User: The target is the ribosomal silencing factor RsfS from a Chloroflexota bacterium: MSLNQEKIRNTDEEFKRANSLTDILADKQVADILLLDLRALQTFADFFIIGTVDNIRQAKTVVDLISKQKKELGASLIKQDGGPESDWILLDVSGVVIHLFNKETREYYDLESLWSSAKTILRIH

The starting binder is a nanobody: QVQLQESGGGLVQPGGSLRLSCAASGSISDFVFGGWYRQVPGKERELVATITLFGMTYFADSARGRFTISRGNAKNTVYLQMNNLKPEDTAVYYCWSYFPRDFKEDTWGQGTQVTVSS

A model of the two together, with the target as the first chain:
Amino acid sequence: MSLNQEKIRNTDEEFKRANSLTDILADKQVADILLLDLRALQTFADFFIIGTVDNIRQAKTVVDLISKQKKELGASLIKQDGGPESDWILLDVSGVVIHLFNKETREYYDLESLWSSAKTILRIH
Amino acid sequence: QVQLQESGGGLVQPGGSLRLSCAASGSISDFVFGGWYRQVPGKERELVATITLFGMTYFADSARGRFTISRGNAKNTVYLQMNNLKPEDTAVYYCWSYFPRDFKEDTWGQGTQVTVSS
């Protein structure tokens, strides 16, 4: 009998955060934005947001803006891997994990295929 | 074809420690995600820990504070250090990794048994 598994997080909060982050990326002209719901999968994040940036300036602008909005996003912790000059920036905003790639690197890693069974919530071209 | 091989499982008393190792063979690239899952017979496989290419780590609540995960110096090696083991940690532990260049799907090991028994 599956009873009171601890795993009931405040998914409304994470979902709202994911949508807010998607809006930020769109406002900053990030291309091919894909929001994936991973909550039904046994994995390390609740949501992935995958987007393509054209250049380092755009990437730095996005990262800086998200960092400054930590409180408004309701995030208790923001972790970052890869720097603004990296081909791949991973930003974990309290369970919403953002992947920023240039186009070539996005095609190489192809995280979309790895998590193709995840529910697509939103796609912005 | 990439293959993952786990090692380091065994029998240990409560409070003890084990170090699991996962080595990949046949790959032409580094893993992007590596990690460990575990499964008790009759239950779903559950995440224990994940490490990214850049060294960012994630842990299930049951493992947080007791386990650590690291990349090895050897190419495509992942370690799980398990401390203060409890009977509830008894399971088959599976290594999991994603190698984008070799095959754009994840790869699983055959599993190693960890038994924590008084």
């Amino acid at each position: 009998m599956s009873l009171n598994q601890e795993k009931i997080r405040n998914t409304d909060e994470e979902f709202k955060r994911a949508n807010s982050l998607t809006d930020i990326l769109a406002d900053k002209q990030v291309a091919d934005i894909l929001l994936l719901d991973l909550r039904a999968l046994q994995t390390f994040a609740d949501f992935f947001i995958i987007g393509t940036v054209d250049n380092i300036r755009q990437a730095k602008t996005v990262v800086d803006l998200i960092s400054k909005q930590k409180k408004e996003l309701g995030a208790s912790l923001i972790k970052q891997d890869g720097g603004p000059e990296s081909d791949w920036i991973l930003l974990d905003v309290s369970g919403v994990v953002i992947h920023l790639f240039n186009k070539e690197t996005r095609e190489y890693y192809d995280l979309e295929s790895l998590w193709s069974s995840a529910k697509t919530i939103l796609r912005i071209h | 074809q990439v293959q993952l091989q786990e090692s380091g499982g065994g029998l240990v008393q409560p409070g003890g420690s084990l170090r699991l190792s996962c080595a990949a063979s046949g790959s032409i690239s580094d893993f992007v995600f590596g990690g460990w899952y575990r499964q008790v017979p009759g239950k779903e496989r559950e995440l224990v820990a994940t490490i990214t290419l850049f060294g960012m780590t994630y842990f299930a609540d049951s493992a947080r504070g007791r386990f650590t995960i690291s990349r090895g110096n050897a190419k495509n090696t992942v370690y799980l250090q398990m401390n203060n083991l409890k009977p509830e940690d008894t399971a088959v532990y599976y290594c999991w990794s994603y190698f984008p260049r070799d095959f754009k799907e994840d790869t699983w090991g055959q599993g190693t048994q960890v038994t924590v028994s008084s």

Where does it sit?

Expert: It covers target strand residues including D81, W88 and L90, helical residues Y108, Y109 and L114, and a loop carrying F44. Numbering is sequential along each chain, with no antibody scheme. All structures and binding effects here are computed predictions, not experimental measurements.

User: The first mutant combines L53E and Y98R. Binder L53 grazes target W88 and Y109, while Y98 in CDR3 hydrogen-bonds to the target's Y109 backbone and rests against L114. What happens?

Expert: The pair is predicted to impair binding severely. No reliable pose emerges, so the effects of the two new charges cannot be traced.

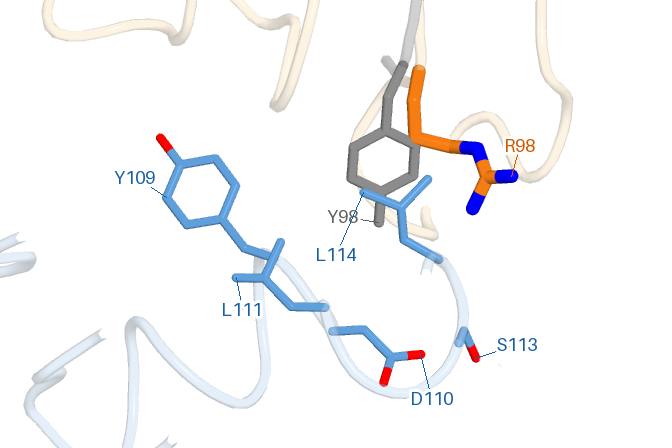
Y98R near target Y109 and L114, with the old side chain gray, the new one orange and target residues blue. Each close-up shows one of several predicted models, with close polar atoms joined by dashes; only those that persist from model to model count as bonds in the text.

User: What about F33L? This CDR1 ring sits among target F44, W88, L111, L114 and W115.

Expert: It comes out far behind in the prediction, without a dependable placement. Leucine is also hydrophobic, but probably too small to fill this aromatic pocket.

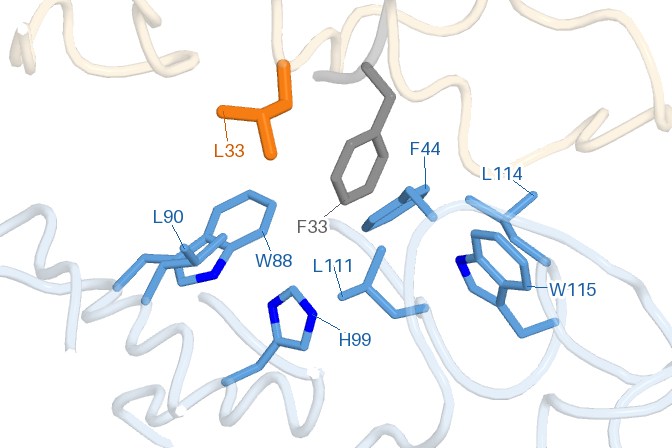
F33L among target F44, W88, L111, L114 and W115.

User: And S29L with R101W? Binder S29 brushes target Y108, and binder R101 lies against it.

Expert: Together they are predicted to be strongly deleterious. The binding geometry becomes uncertain, so crowding around target Y108 is only a guess.

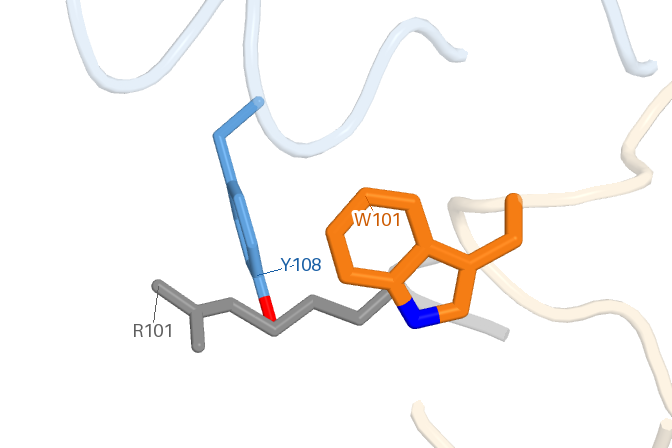
R101W beside target Y108, with the mutant laid onto the parent's pose.

User: Next is Y58F with Y98G. Y58 in CDR2 touches target F44 and D92, and binder Y98 engages target Y109 and L114.

Expert: This mutant falls far behind in the prediction and has no trustworthy pose. It loses a hydroxyl and an entire aromatic side chain, whose effects cannot be separated here.

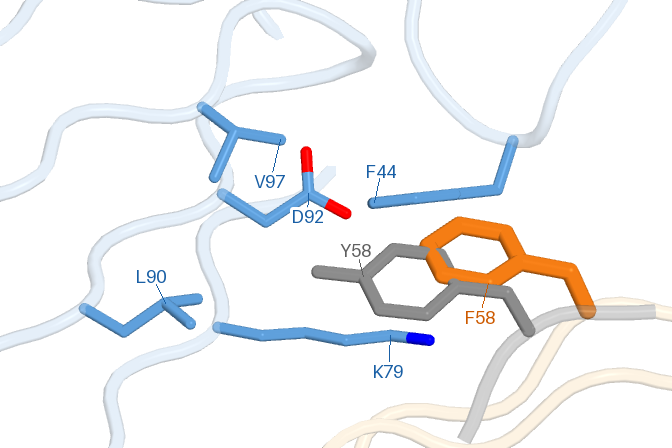
Y58F near target F44, D92 and V97.

User: How do T50P and G55R fare in CDR2? T50 meets target F44, and G55 lies at the edge of target D81.

Expert: They are predicted to impair binding greatly, leaving no convincing complex. Adding proline or removing a flexible glycine could each distort the CDR2 backbone.

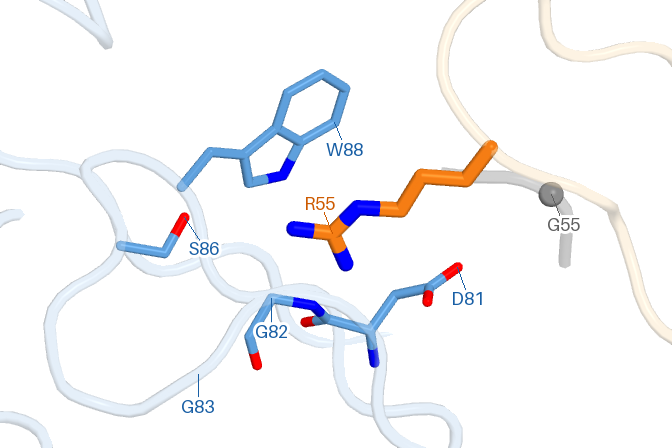
G55R near target D81 and W88, with the mutant overlaid on the parent's pose.

User: What does F54K do? The binder's ring leans on target D81 and W88.

Expert: It is predicted to be highly deleterious, and the pose is unresolved. Any attraction between lysine and target D81 apparently cannot replace an aromatic face against the tryptophan.

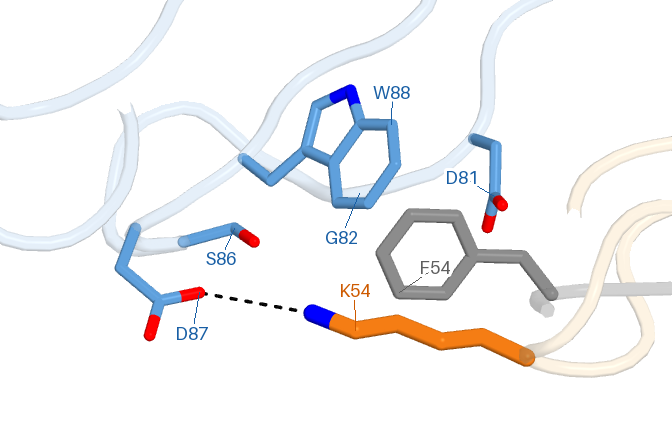
F54K near target D81, G82 and W88.

User: Still on the starting sequence, what about T52V? This CDR2 threonine only skims target D81 and L90.

Expert: It is predicted to improve binding greatly, and the mutant becomes the parent sequence. Valine touches target L90 lightly, while binder Y58 gains a hydrogen bond to target D92. Exchanging a hydroxyl for a methyl may avoid burying a polar group beside a hydrophobic surface.

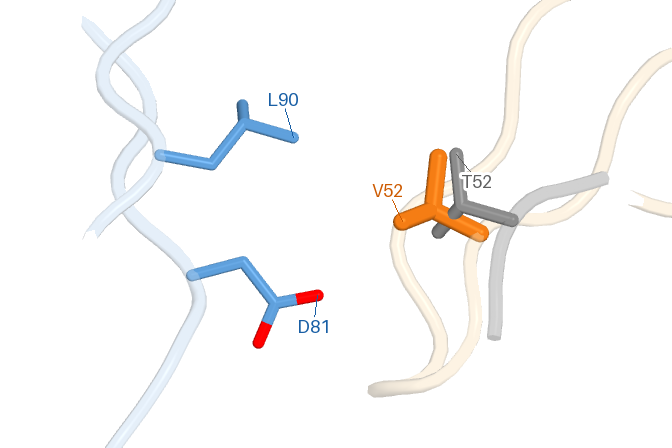
T52V beside target D81 and L90.

User: On that parent, Y58F comes with F103T. Binder Y58 touches target F44 and hydrogen-bonds to D92; F103 in CDR3 has no consistent target partner.

Expert: The pair comes out ahead in the prediction, and both are carried forward. F58 contacts target F44, D92 and now V97. Binder V52 and L53 settle against target W88 and Y109, respectively. The binder's T57 backbone gains a hydrogen bond to target K79, while binder K104 loses one to the target's E107 backbone. Closer CDR2 packing may explain the gain, though neither substitution is isolated.

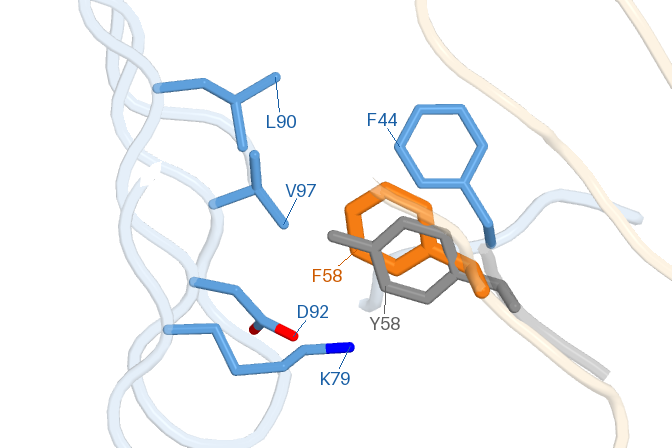
Y58F near target F44, K79, D92 and V97.

User: What about D102P, at a CDR3 position without lasting target contact?

Expert: It is predicted to be neutral, so the parent sequence stays. Proline also stays clear of the target. Binder K104 regains its bond to target E107 and touches D110, without evident benefit.

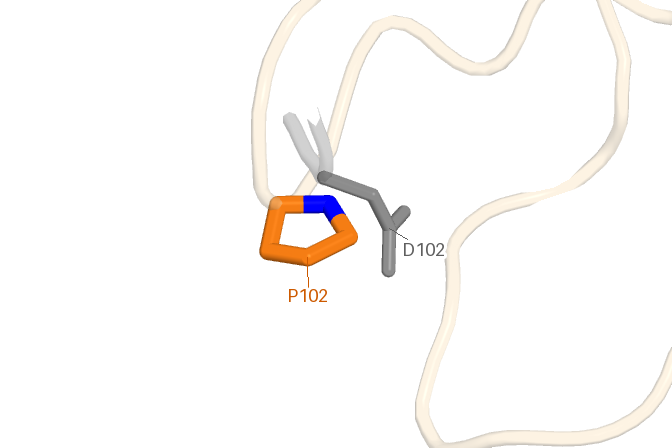
D102P, with no target residue near enough to draw.

User: And E105P? This binder glutamate just reaches target L114.

Expert: The prediction puts it level with the parent, and it is not kept. The faint contact disappears, suggesting it contributes little.

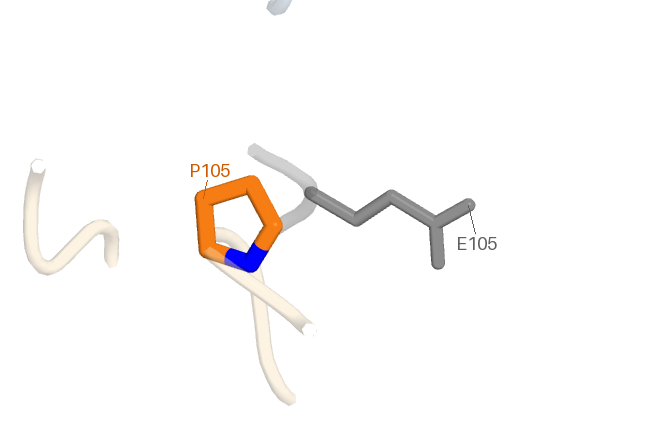
E105P, with no target residue close enough to show.

User: How about T57N with P100L? Binder T57 bonds through its backbone to target K79, and binder P100 rests on target Y109.

Expert: This mutant comes out far behind in the prediction. N57 keeps the backbone bond, and L100 touches target Y108 and Y109. Despite new contacts from binder D30 and L53, binder Y98 loses its hydrogen bond, and V52 and D106 lose their hold on target W88 and L114, respectively. The pair seems to disturb the surrounding fit.

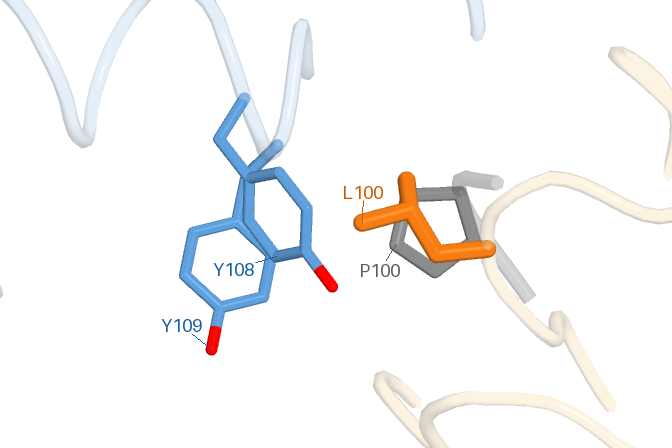
P100L beside target Y108 and Y109.

User: What does V32A do? This CDR1 valine contacts target W88 and Y109.

Expert: It is predicted to be beneficial and joins the parent sequence. Alanine keeps both contacts, although binder L53 leaves target Y109. The contacts do not explain the gain; perhaps a smaller side chain fits more easily against these rings.

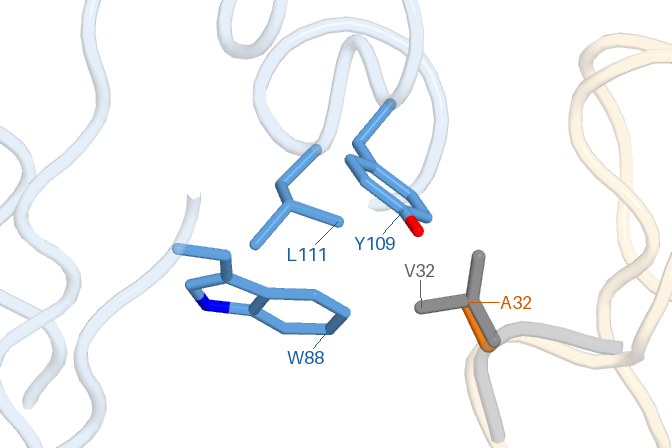
V32A near target W88, Y109 and L111.

User: And R101L, where the binder's arginine lies along target Y108?

Expert: Predicted binding is essentially unchanged, and arginine stays. Leucine makes the same contact, suggesting that a hydrocarbon surface serves here without the charge.

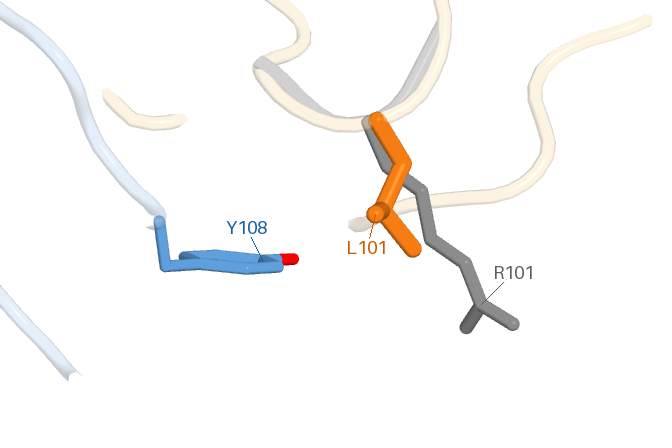
R101L beside target Y108.

User: What about E105F, replacing the glutamate that grazes target L114?

Expert: It is predicted to be neutral and is not adopted. The ring also only grazes that leucine, so, as with proline, the position appears peripheral.

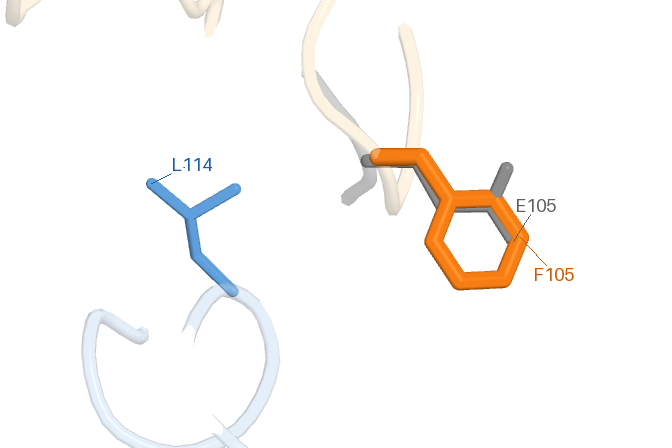
E105F near target L114.

User: And G34A? This CDR1 glycine has no regular contact with the target.

Expert: The mutant ties with the parent in the prediction, so glycine remains. Alanine finds no partner either; its methyl seems merely tolerated.

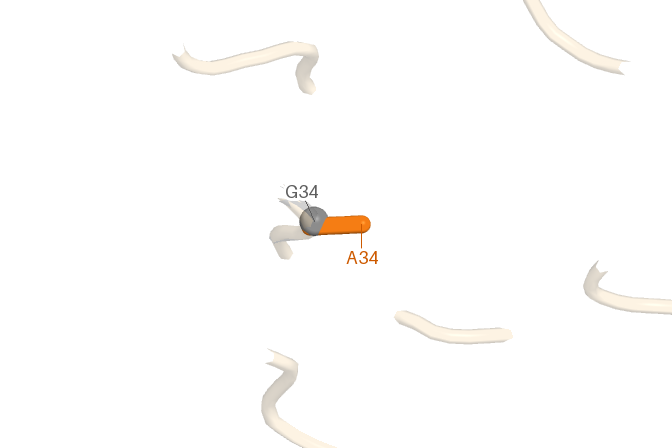
G34A, with no target residue within drawing distance.

User: What happens with D106P? This CDR3 aspartate sits against target L114.

Expert: It is predicted to impair binding. Proline keeps that contact, and binder D30 gains a hydrogen bond and packing with target Y108, so the contacts offer no explanation. Proline may constrain the base of CDR3 unfavorably.

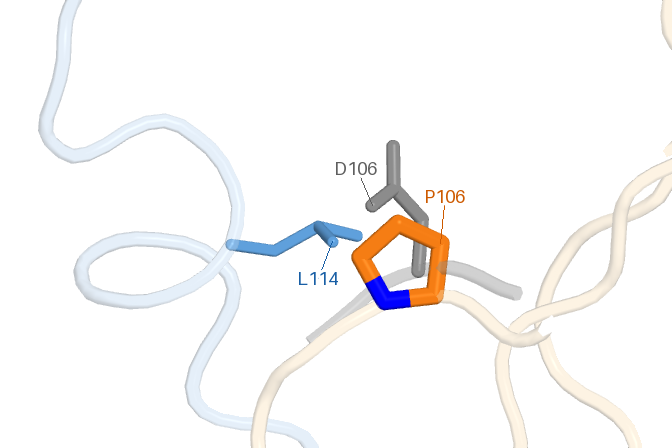
D106P beside target L114.

User: Next is A32V with Y98R. Binder A32 touches target W88 and Y109; binder Y98 bonds to the target's Y109 backbone and meets L114.

Expert: The combination is predicted to be strongly deleterious. The pose shifts, with R98 bonding to the target's L114 backbone and touching W115, and V32 also reaching target L114. Binder F33 trades target W88 for F48, and binder D106 leaves target L114. Restoring valine undoes a predicted gain, and arginine may pull CDR3 out of register, but its share is not isolated.

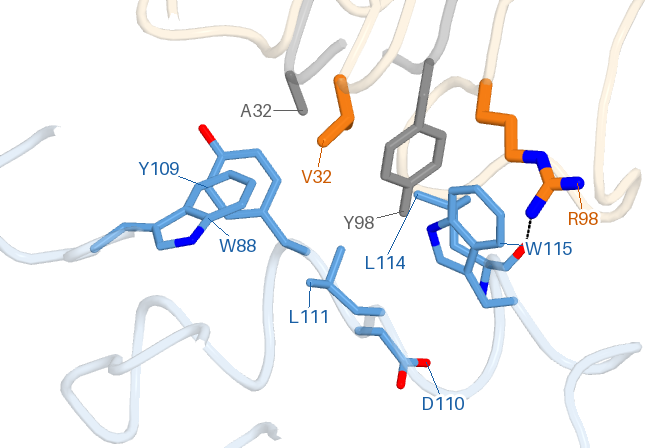
Y98R and A32V near target W88, Y109, L114 and W115.

User: And Y98E with R101F? The binder's tyrosine engages target Y109 and L114, and its arginine meets target Y108.

Expert: The prediction places this mutant far behind. F101 keeps the contact with target Y108, but E98 loses the hydrogen bond and only skims target L114 and W115. Binder Y37 loses its bond to the target's Q42 backbone, and binder A32 and D106 lose contacts too. Glutamate may be too short and polar for this spot, though both substitutions could contribute.

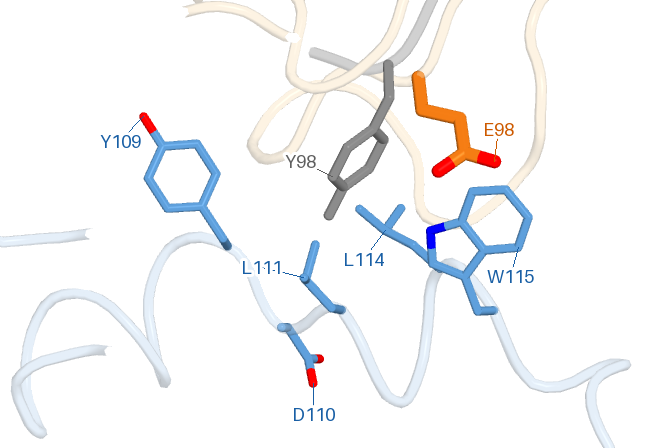
Y98E near target Y109, L114 and W115.

User: Which design is best overall?

Expert: The one carrying V32A, T52V, Y58F and F103T: QVQLQESGGGLVQPGGSLRLSCAASGSISDFAFGGWYRQVPGKERELVATIVLFGMTFFADSARGRFTISRGNAKNTVYLQMNNLKPEDTAVYYCWSYFPRDTKEDTWGQGTQVTVSS

It comes out far ahead of the start in the prediction, with a confidently modelled interface.

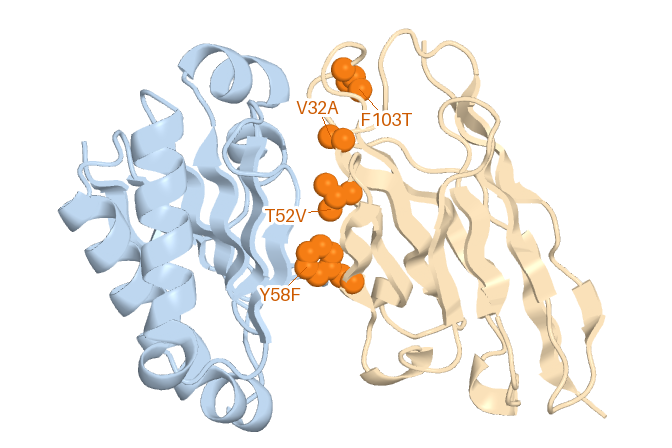
The final complex, with the target pale blue, the binder pale orange and side chains that differ from the start as orange spheres.

User: What does this target want from a binder?

Expert: The predictions favor aromatic rings at binder positions 33 and 54, against target W88, with a small alanine at 32 and a nonpolar valine at 52. Binder L47, T50 and F58 cover target F44, although the evidence for F58 comes paired with F103T. The backbones of binder M56 and T57 bond to target D81 and K79, while binder Y37 and Y98 bond to the target backbone at Q42 and Y109. Tyrosine is worth keeping at 98, since every mutant replacing it falls far behind in the prediction, though always with a second substitution.

Binder positions 34, 101, 102 and 105 tolerate the single substitutions tried, without predicted gain. The predictions argue against leucine at 33, lysine at 54 and proline at 106, and against the pairs S29L with R101W, T50P with G55R, and T57N with P100L.